Scientist: A glutamate sits on a helix of our target, the ribosomal processing cysteine protease Prp from Lachnospiraceae, beside a hydrophobic patch. The binder is a nanobody, numbered sequentially along its chain.

Target: MISITVCKDKTKGYRELRCEGHALFGYRGSDVVCAAVSVLVINTINGIEQFTEDAFTLDTWSEDETDSSRKPFGRKRGRKDRRQEEQNHIDVKFTEPVSERTTLLMDVLMQGLTEIQSEYGESYVTVTIKEV

Starting nanobody: QVQLQESGGGLVQAGGSLRLSCAASGRIFSDHPMGWFRQAPGKEREFVAAIRRRGGSTYDADSVKGRFAISRDNAKNTVYLQMNSLKPEDTAVYYCAAHKNVVGFPSVDNVAYWGQGTQVTVSS

Modelled complex:
């Protein structure tokens, strides 16, 4: 299950995108829903970085289910135990009011995530929108 | 053909400074966020710092925050790592990296192109 939280402000626009879930990035898996969500999120963040000048902070980390210590995610190592799952985290925060381009990219992301949630149910992906 | 070329490594005393440079091809430089990793003997390659394609935002590992600063000169297709207050623990081979995207900055799997590496040695 992947959890998406988006914070919006009436004046400044999108403020934060927070994503968390196992197998979110860095591993090719059999879970097509998680892969679809991950591609939409990564593509949107990359697009904002490449095609806008909006400032944002980006924080990413991983944790094992048995070890809550924060680790860099996507680390390449020989895997010893395939039954262990990483919990991946992405936190994007906009530090200024966002441009029209960022608004459009975020609106398209939200459309895609909402469609996935509708088709596959909240057991796979949940999308929460907060007014701030 | 060499697509990323580091320079500026060397021997420096603890507390000293060095500035590393990485010259990139124009296409690599314009198409990728740029960054630095390092690898000490017997350890895994670790993230140091990265900067967006267009500049502005930078991302630093906690171990170097406040001491190292990444910057870029778009006219010269060059990224820099200013290293201040150097410690013996900073001794490593430093690698320039062209990243695939910004989301995976800490991960070696997010690197599309690596430089050859430049040695930095900090003596006590």
């Amino acid at each position: 299950m992947i959890s998406i939280t988006v914070c919006k402000d009436k004046t400044k626009g999108y403020r934060e995108l927070r994503c968390e879930g196992h197998a979110l990035f860095g591993y090719r898996g059999s879970d097509v829903v998680c892969a679809a969500v991950s591609v939409l999120v990564i593509n949107t963040i990359n697009g904002i970085e490449q095609f806008t000048e909006d400032a944002f902070t980006l924080d990413t980390w991983s944790e094992d289910e048995t070890d809550s210590s924060r680790k860099p995610f996507g680390r390449k190592r020989g895997r010893k135990d395939r039954r262990q799952e990483e919990q991946n985290h992405i936190d994007v925060k906009f530090t200024e009011p966002v441009s029209e381009r960022t608004t459009l990219l975020m609106d398209v992301l939200m459309q895609g995530l909402t469609e996935i949630q509708s088709e596959y149910g909240e057991s796979y992906v949940t999308v929460t929108i907060k007014e701030v | 053909q060499v697509q990323l070329q580091e320079s500026g490594g060397g021997l420096v005393q603890a507390g000293g400074s060095l500035r590393l440079s990485c010259a990139a091809s124009g296409r690599i430089f314009s198409d990728h966020p740029m960054g630095w990793f390092r690898q000490a003997p017997g350890k895994e390659r670790e993230f140091v710092a990265a900067i967006r394609r267009r500049g502005g935002s930078t991302y630093d590992a906690d171990s170097v925050k406040g001491r190292f600063a990444i910057s870029r000169d778009n006219a010269k297709n060059t990224v820099y790592l200013q290293m201040n207050s150097l410690k013996p623990e900073d001794t490593a081979v430093y690698y320039c990296a062209a990243h695939k995207n910004v989301v995976g900055f800490p991960s070696v799997d997010n690197v599309a192109y690596w430089g050859q590496g430049t040695q930095v040695t900090v003596s006590s």

Colleague: That glutamate is the target's E49, which meets the nanobody's CDR2, while CDR3 lies along the patch. Every structure and outcome here is computed rather than measured.

Scientist: In CDR3, P106 rests against the target's P72. How does the P106->R mutant bind compared with the start?

Colleague: More tightly, by prediction, so it becomes the best design so far. R106 hydrogen-bonds to the target's L58 backbone, and the binder's V103 and F105 gain contact with target F73 and L58. Replacing rigid proline may let the loop settle closer.

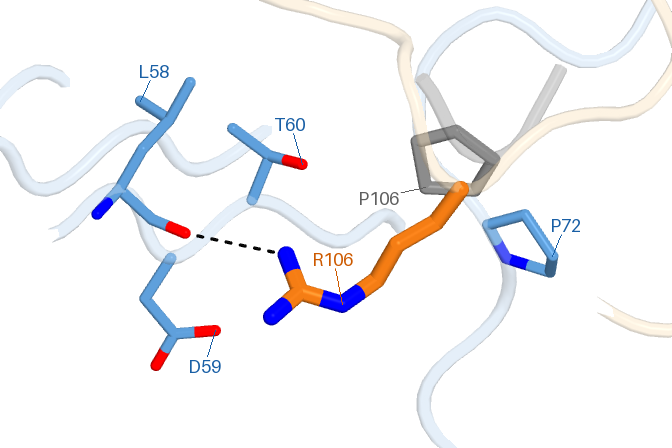
P106->R near target L58 and P72, with the old side chain gray, the new orange and target residues blue. Only one of the repeated predictions is pictured each time, with dashes for its possible hydrogen bonds; a bond that most other predictions lack is treated as absent in the text.

Scientist: In CDR2, R53 salt-bridges to target E49, and R54 grazes Q50 and E53. Does R53->K + R54->D reduce binding?

Colleague: Yes, predicted binding falls sharply, and no reliable pose emerges. Aspartate may be repelled by these glutamates, and lysine may replace arginine poorly.

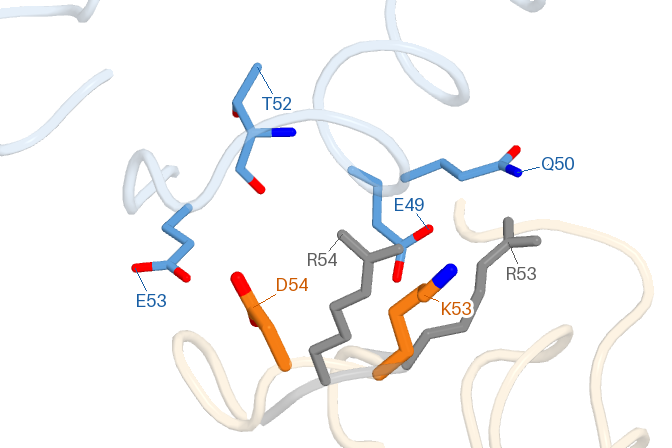
R53->K + R54->D near target E49, Q50 and E53.

Scientist: R106 bonds to the target's L58 backbone, and D109 to its K76 backbone. With R106->E + D109->N, would binding suffer?

Colleague: No, it is expected to hold steady, and the pair is not kept. The new residues only brush target P72 and K76. Those backbone bonds seem dispensable, or are offset by a new one from binder V103 to target N46.

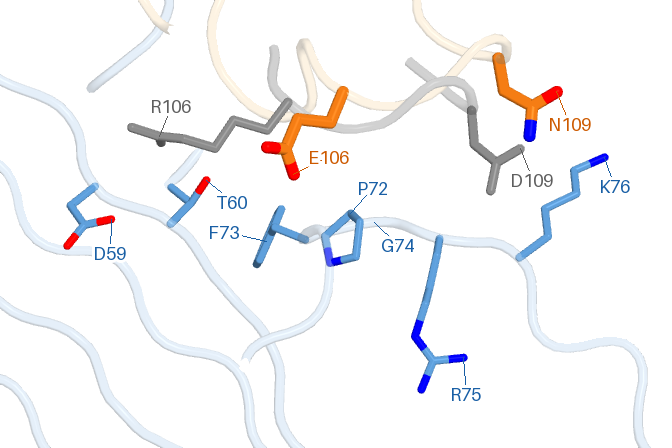
R106->E + D109->N near target P72 and K76.

Scientist: H32, in CDR1, has no lasting target contact. Is H32->Y better, worse or equivalent?

Colleague: Equivalent in the prediction, so H32 stays. Tyrosine makes no lasting contact either, which probably explains it.

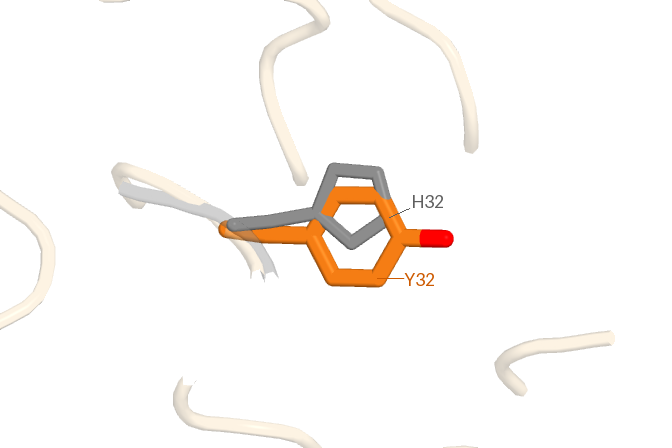
H32->Y, with no target residue close enough to draw.

Scientist: R52 bonds to the target backbone around E49, V102 touches E49 and L58, and F105 touches L58. How does R52->K + V102->T + F105->M compare?

Colleague: It is predicted to bind far more weakly, with no dependable pose. Lysine offers fewer hydrogen-bond donors, and threonine brings a hydroxyl near hydrophobic L58, but neither can be singled out.

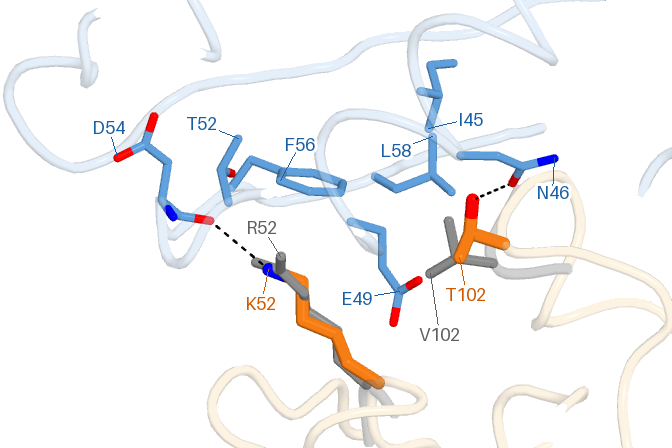
R52->K + V102->T near target E49, F56 and L58.

Scientist: Take R53's salt bridge to target E49, and the backbone bonds of R106 and D109 to L58 and K76. Does R53->S + R106->H + D109->N reduce binding?

Colleague: Yes, the model says it does. S53 hydrogen-bonds to E49 without a salt bridge, H106 touches P72, and N109 skims K76. Since changing 106 and 109 was tolerated earlier, the lost charge at 53 is the likelier cause.

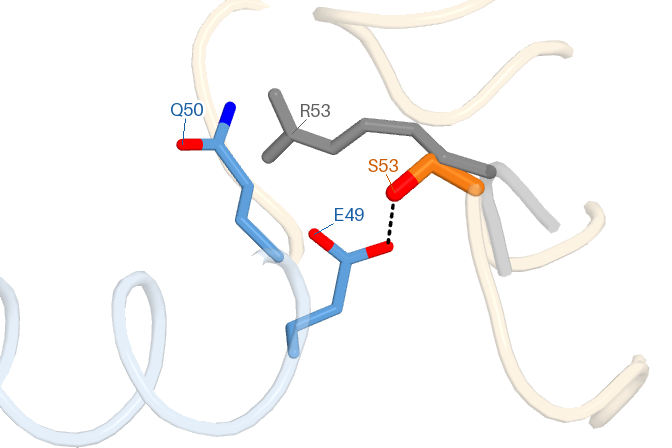
R53->S near target E49 and Q50.

Scientist: S57, in CDR2, brushes target A55 and F56, while F105 leans on L58. Would binding suffer with S57->T + F105->H?

Colleague: Yes, it is expected to suffer. T57 still brushes F56 and H105 still meets L58, so the contacts explain little. Polar histidine may suit that leucine less well.

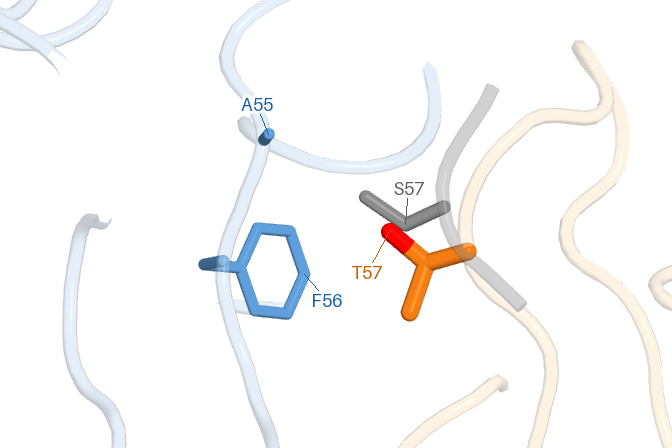
S57->T near target A55 and F56.

Scientist: Y59 bonds to the target's F56 backbone, K100 has no steady partner, and G104 grazes F73. How would you rate Y59->N + K100->L + G104->L?

Colleague: A better binder by prediction, and now the best design so far. L104 sits against target I42, while L100 and N59 lightly touch N46 and L58. Binder R52 trades its backbone bonds for one to F56, and R53 gains a bond to N46. Leucine may fill hydrophobic space that glycine left empty, though the edits share the credit.

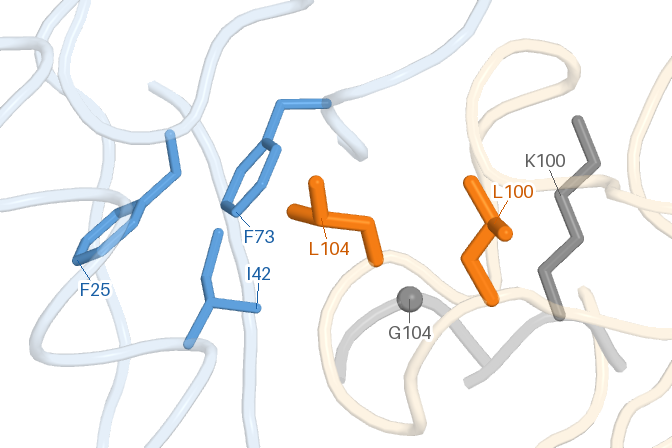
K100->L + G104->L near target F25, I42 and F73.

Scientist: V102 contacts target I45, N46 and E49, and F105 contacts L58. How does the V102->I + F105->L mutant compare?

Colleague: It is modelled to bind more tightly, and both edits carry forward. I102 extends to target F56 and L58, L105 makes no steady contact, and L100 gains a backbone bond to N46. Isoleucine's extra carbon plausibly fills the groove between helix and strand.

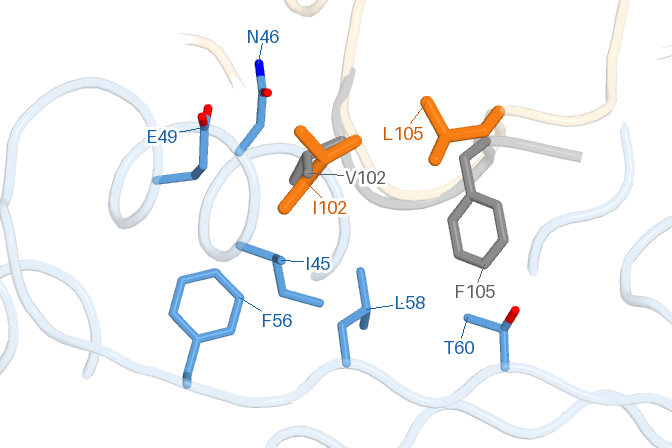
V102->I + F105->L near target I45, F56 and L58.

Scientist: N101 lies against target I42 and N46, V103 against I42 and I45, and D109 against Y27. Does N101->S + V103->I + D109->N reduce binding?

Colleague: Yes, greatly, in the prediction. I103 additionally reaches F25 and L58, but S101 hardly meets N46 and N109 loses Y27. The pose shifts, and binder R53 and L100 lose their bonds to N46. A larger 103 with a smaller 101 may unseat the loop.

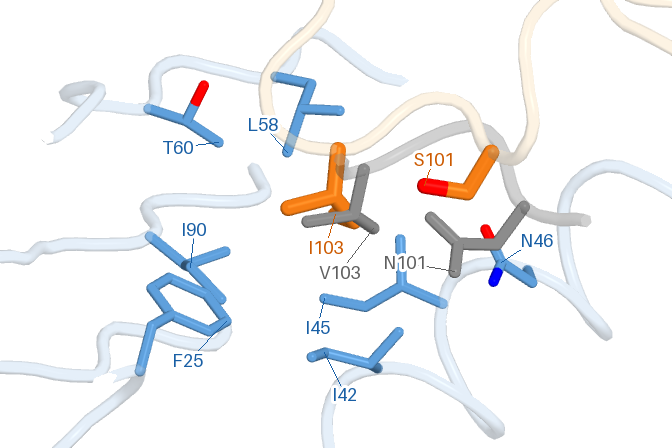
N101->S + V103->I near target F25, I42, I45 and N46.

Scientist: R54 now salt-bridges to target E53 and bonds to the Q50 and T52 backbone. H99, in CDR3, has no steady contact. Would R54->S + H99->N make binding suffer?

Colleague: Yes, predicted binding drops. N99 bonds to target Q50, but S54 loses contact and R53 loses its E49 salt bridge. Serine is probably too short to replace arginine, though either edit could be responsible.

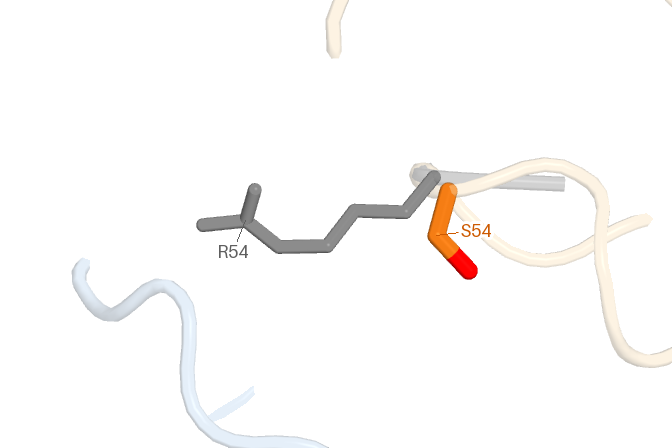
R54->S with the old binder laid onto the new pose, and no target residue close enough to draw.

Scientist: D31, in CDR1, skims target Q50. S107 skims Y27, and D109 rests on it. Is D31->V + S107->T + D109->M better, worse or equivalent?

Colleague: Much worse, as computed. V31 and T107 remain marginal, M109 leaves Y27, and R53 loses its links to N46 and the E49 side chain. The edits may disturb the loops indirectly.

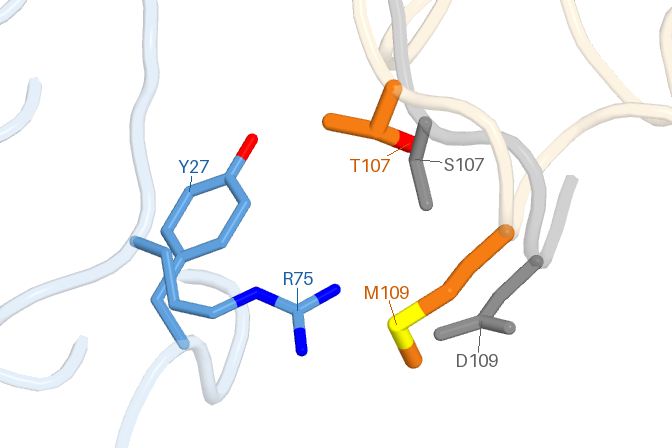
S107->T + D109->M near target Y27 and R75.

Scientist: How does H99->N compare on its own, given that H99 has no lasting target contact?

Colleague: It is predicted to bind more weakly. N99 has no lasting contact either, yet R53 again loses its N46 bond and E49 salt bridge. Histidine may support the loops' shape, so the earlier loss cannot simply be blamed on R54->S.

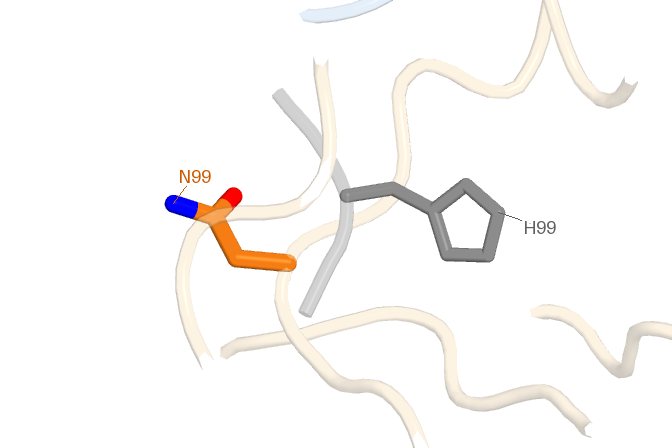
H99->N, with no target residue close enough to draw.

Scientist: L100's backbone bonds to target N46, I102 spans I45 to L58, and L104 now touches Y27, I42 and F73. Does L100->K + I102->V + L104->G reduce binding?

Colleague: Yes, the predicted loss is large. With these starting residues restored, K100 loses the N46 bond, V102 loses F56, and G104 only grazes F73. That supports hydrophobic bulk here for the group as a whole.

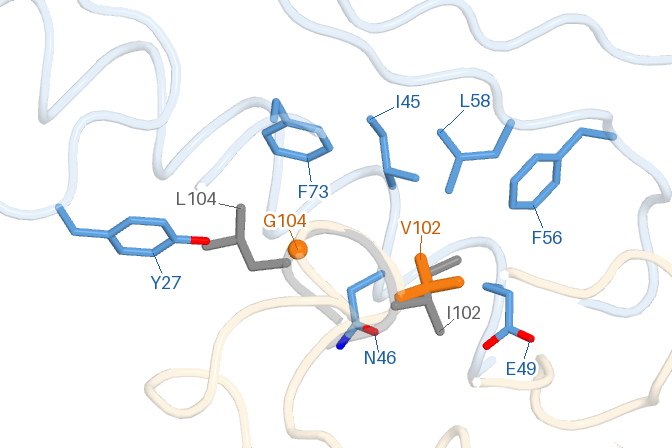
I102->V + L104->G near target Y27, I45, F56 and F73.

Scientist: D31 grazes target Q50, R52 contacts E49 and F56, and R54 pairs with E53. Would binding suffer with D31->N + R52->K + R54->K?

Colleague: Yes, it is expected to suffer badly. N31 and K54 keep the old contacts, but K52 loses F56, including the backbone bond. That suggests position 52 needs arginine's flat, hydrogen-bonding tip as well as its charge, although no mutant isolates it.

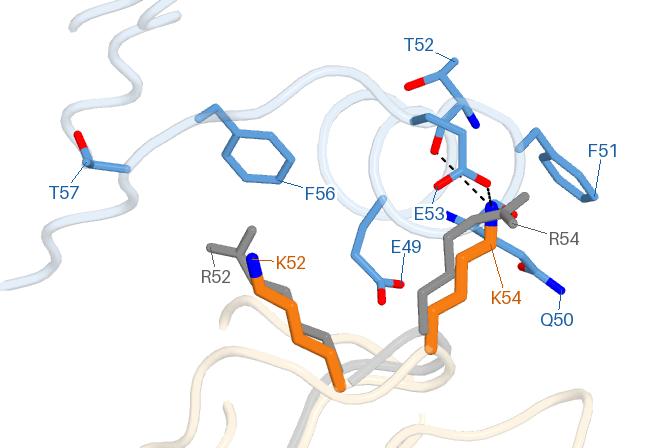
R52->K + R54->K near target E49, E53 and F56.

Scientist: R53 engages target N46, E49 and Q50, L104 touches Y27, I42 and F73, and D109 touches Y27. What is the verdict on R53->F + L104->P + D109->G?

Colleague: A far worse binder by prediction, with no trustworthy pose. Phenylalanine cannot form the salt bridge, and proline and glycine may reshape CDR3.

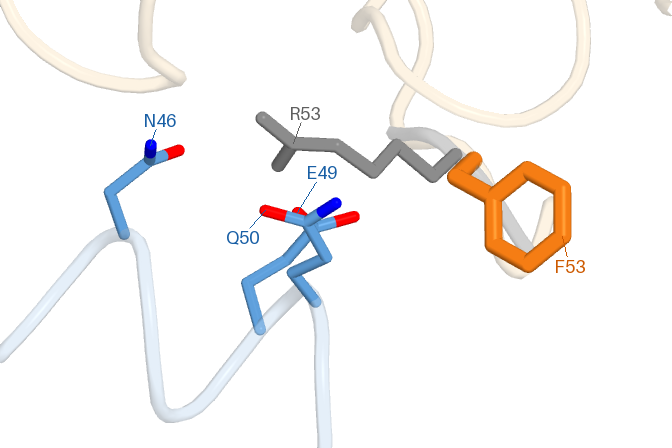
R53->F near target N46, E49 and Q50, with the mutant laid onto the earlier design's pose.

Scientist: Which design is best overall?

Colleague: The one carrying Y59->N + K100->L + V102->I + G104->L + F105->L + P106->R. It is predicted to bind far better than the start, with a confidently modelled interface.

Final nanobody: QVQLQESGGGLVQAGGSLRLSCAASGRIFSDHPMGWFRQAPGKEREFVAAIRRRGGSTNDADSVKGRFAISRDNAKNTVYLQMNSLKPEDTAVYYCAAHLNIVLLRSVDNVAYWGQGTQVTVSS

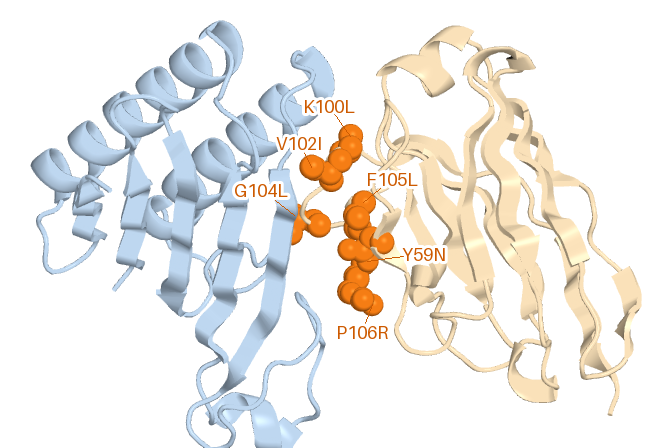
The final complex, with the target pale blue, the binder pale orange and side chains changed from the start as orange spheres.

Scientist: So what does this target want from a binder?

Colleague: The predictions favor arginines at binder positions 52, 53 and 54, facing the target's F56, E49 and E53. They also favor a hydrophobic CDR3, with I102 between the target's I45, F56 and L58, V103 on I42 and I45, and L104 against Y27, I42 and F73. Binder L100, N101, I102 and R53 gather around the target's N46.

They disfavor removing positive charge from CDR2, putting lysine at 52, shrinking 102 and 104, or enlarging 103 while shortening 101, though all of this comes from combined edits. They also favor keeping H99, whose replacement alone weakens predicted binding even though it makes no steady contact.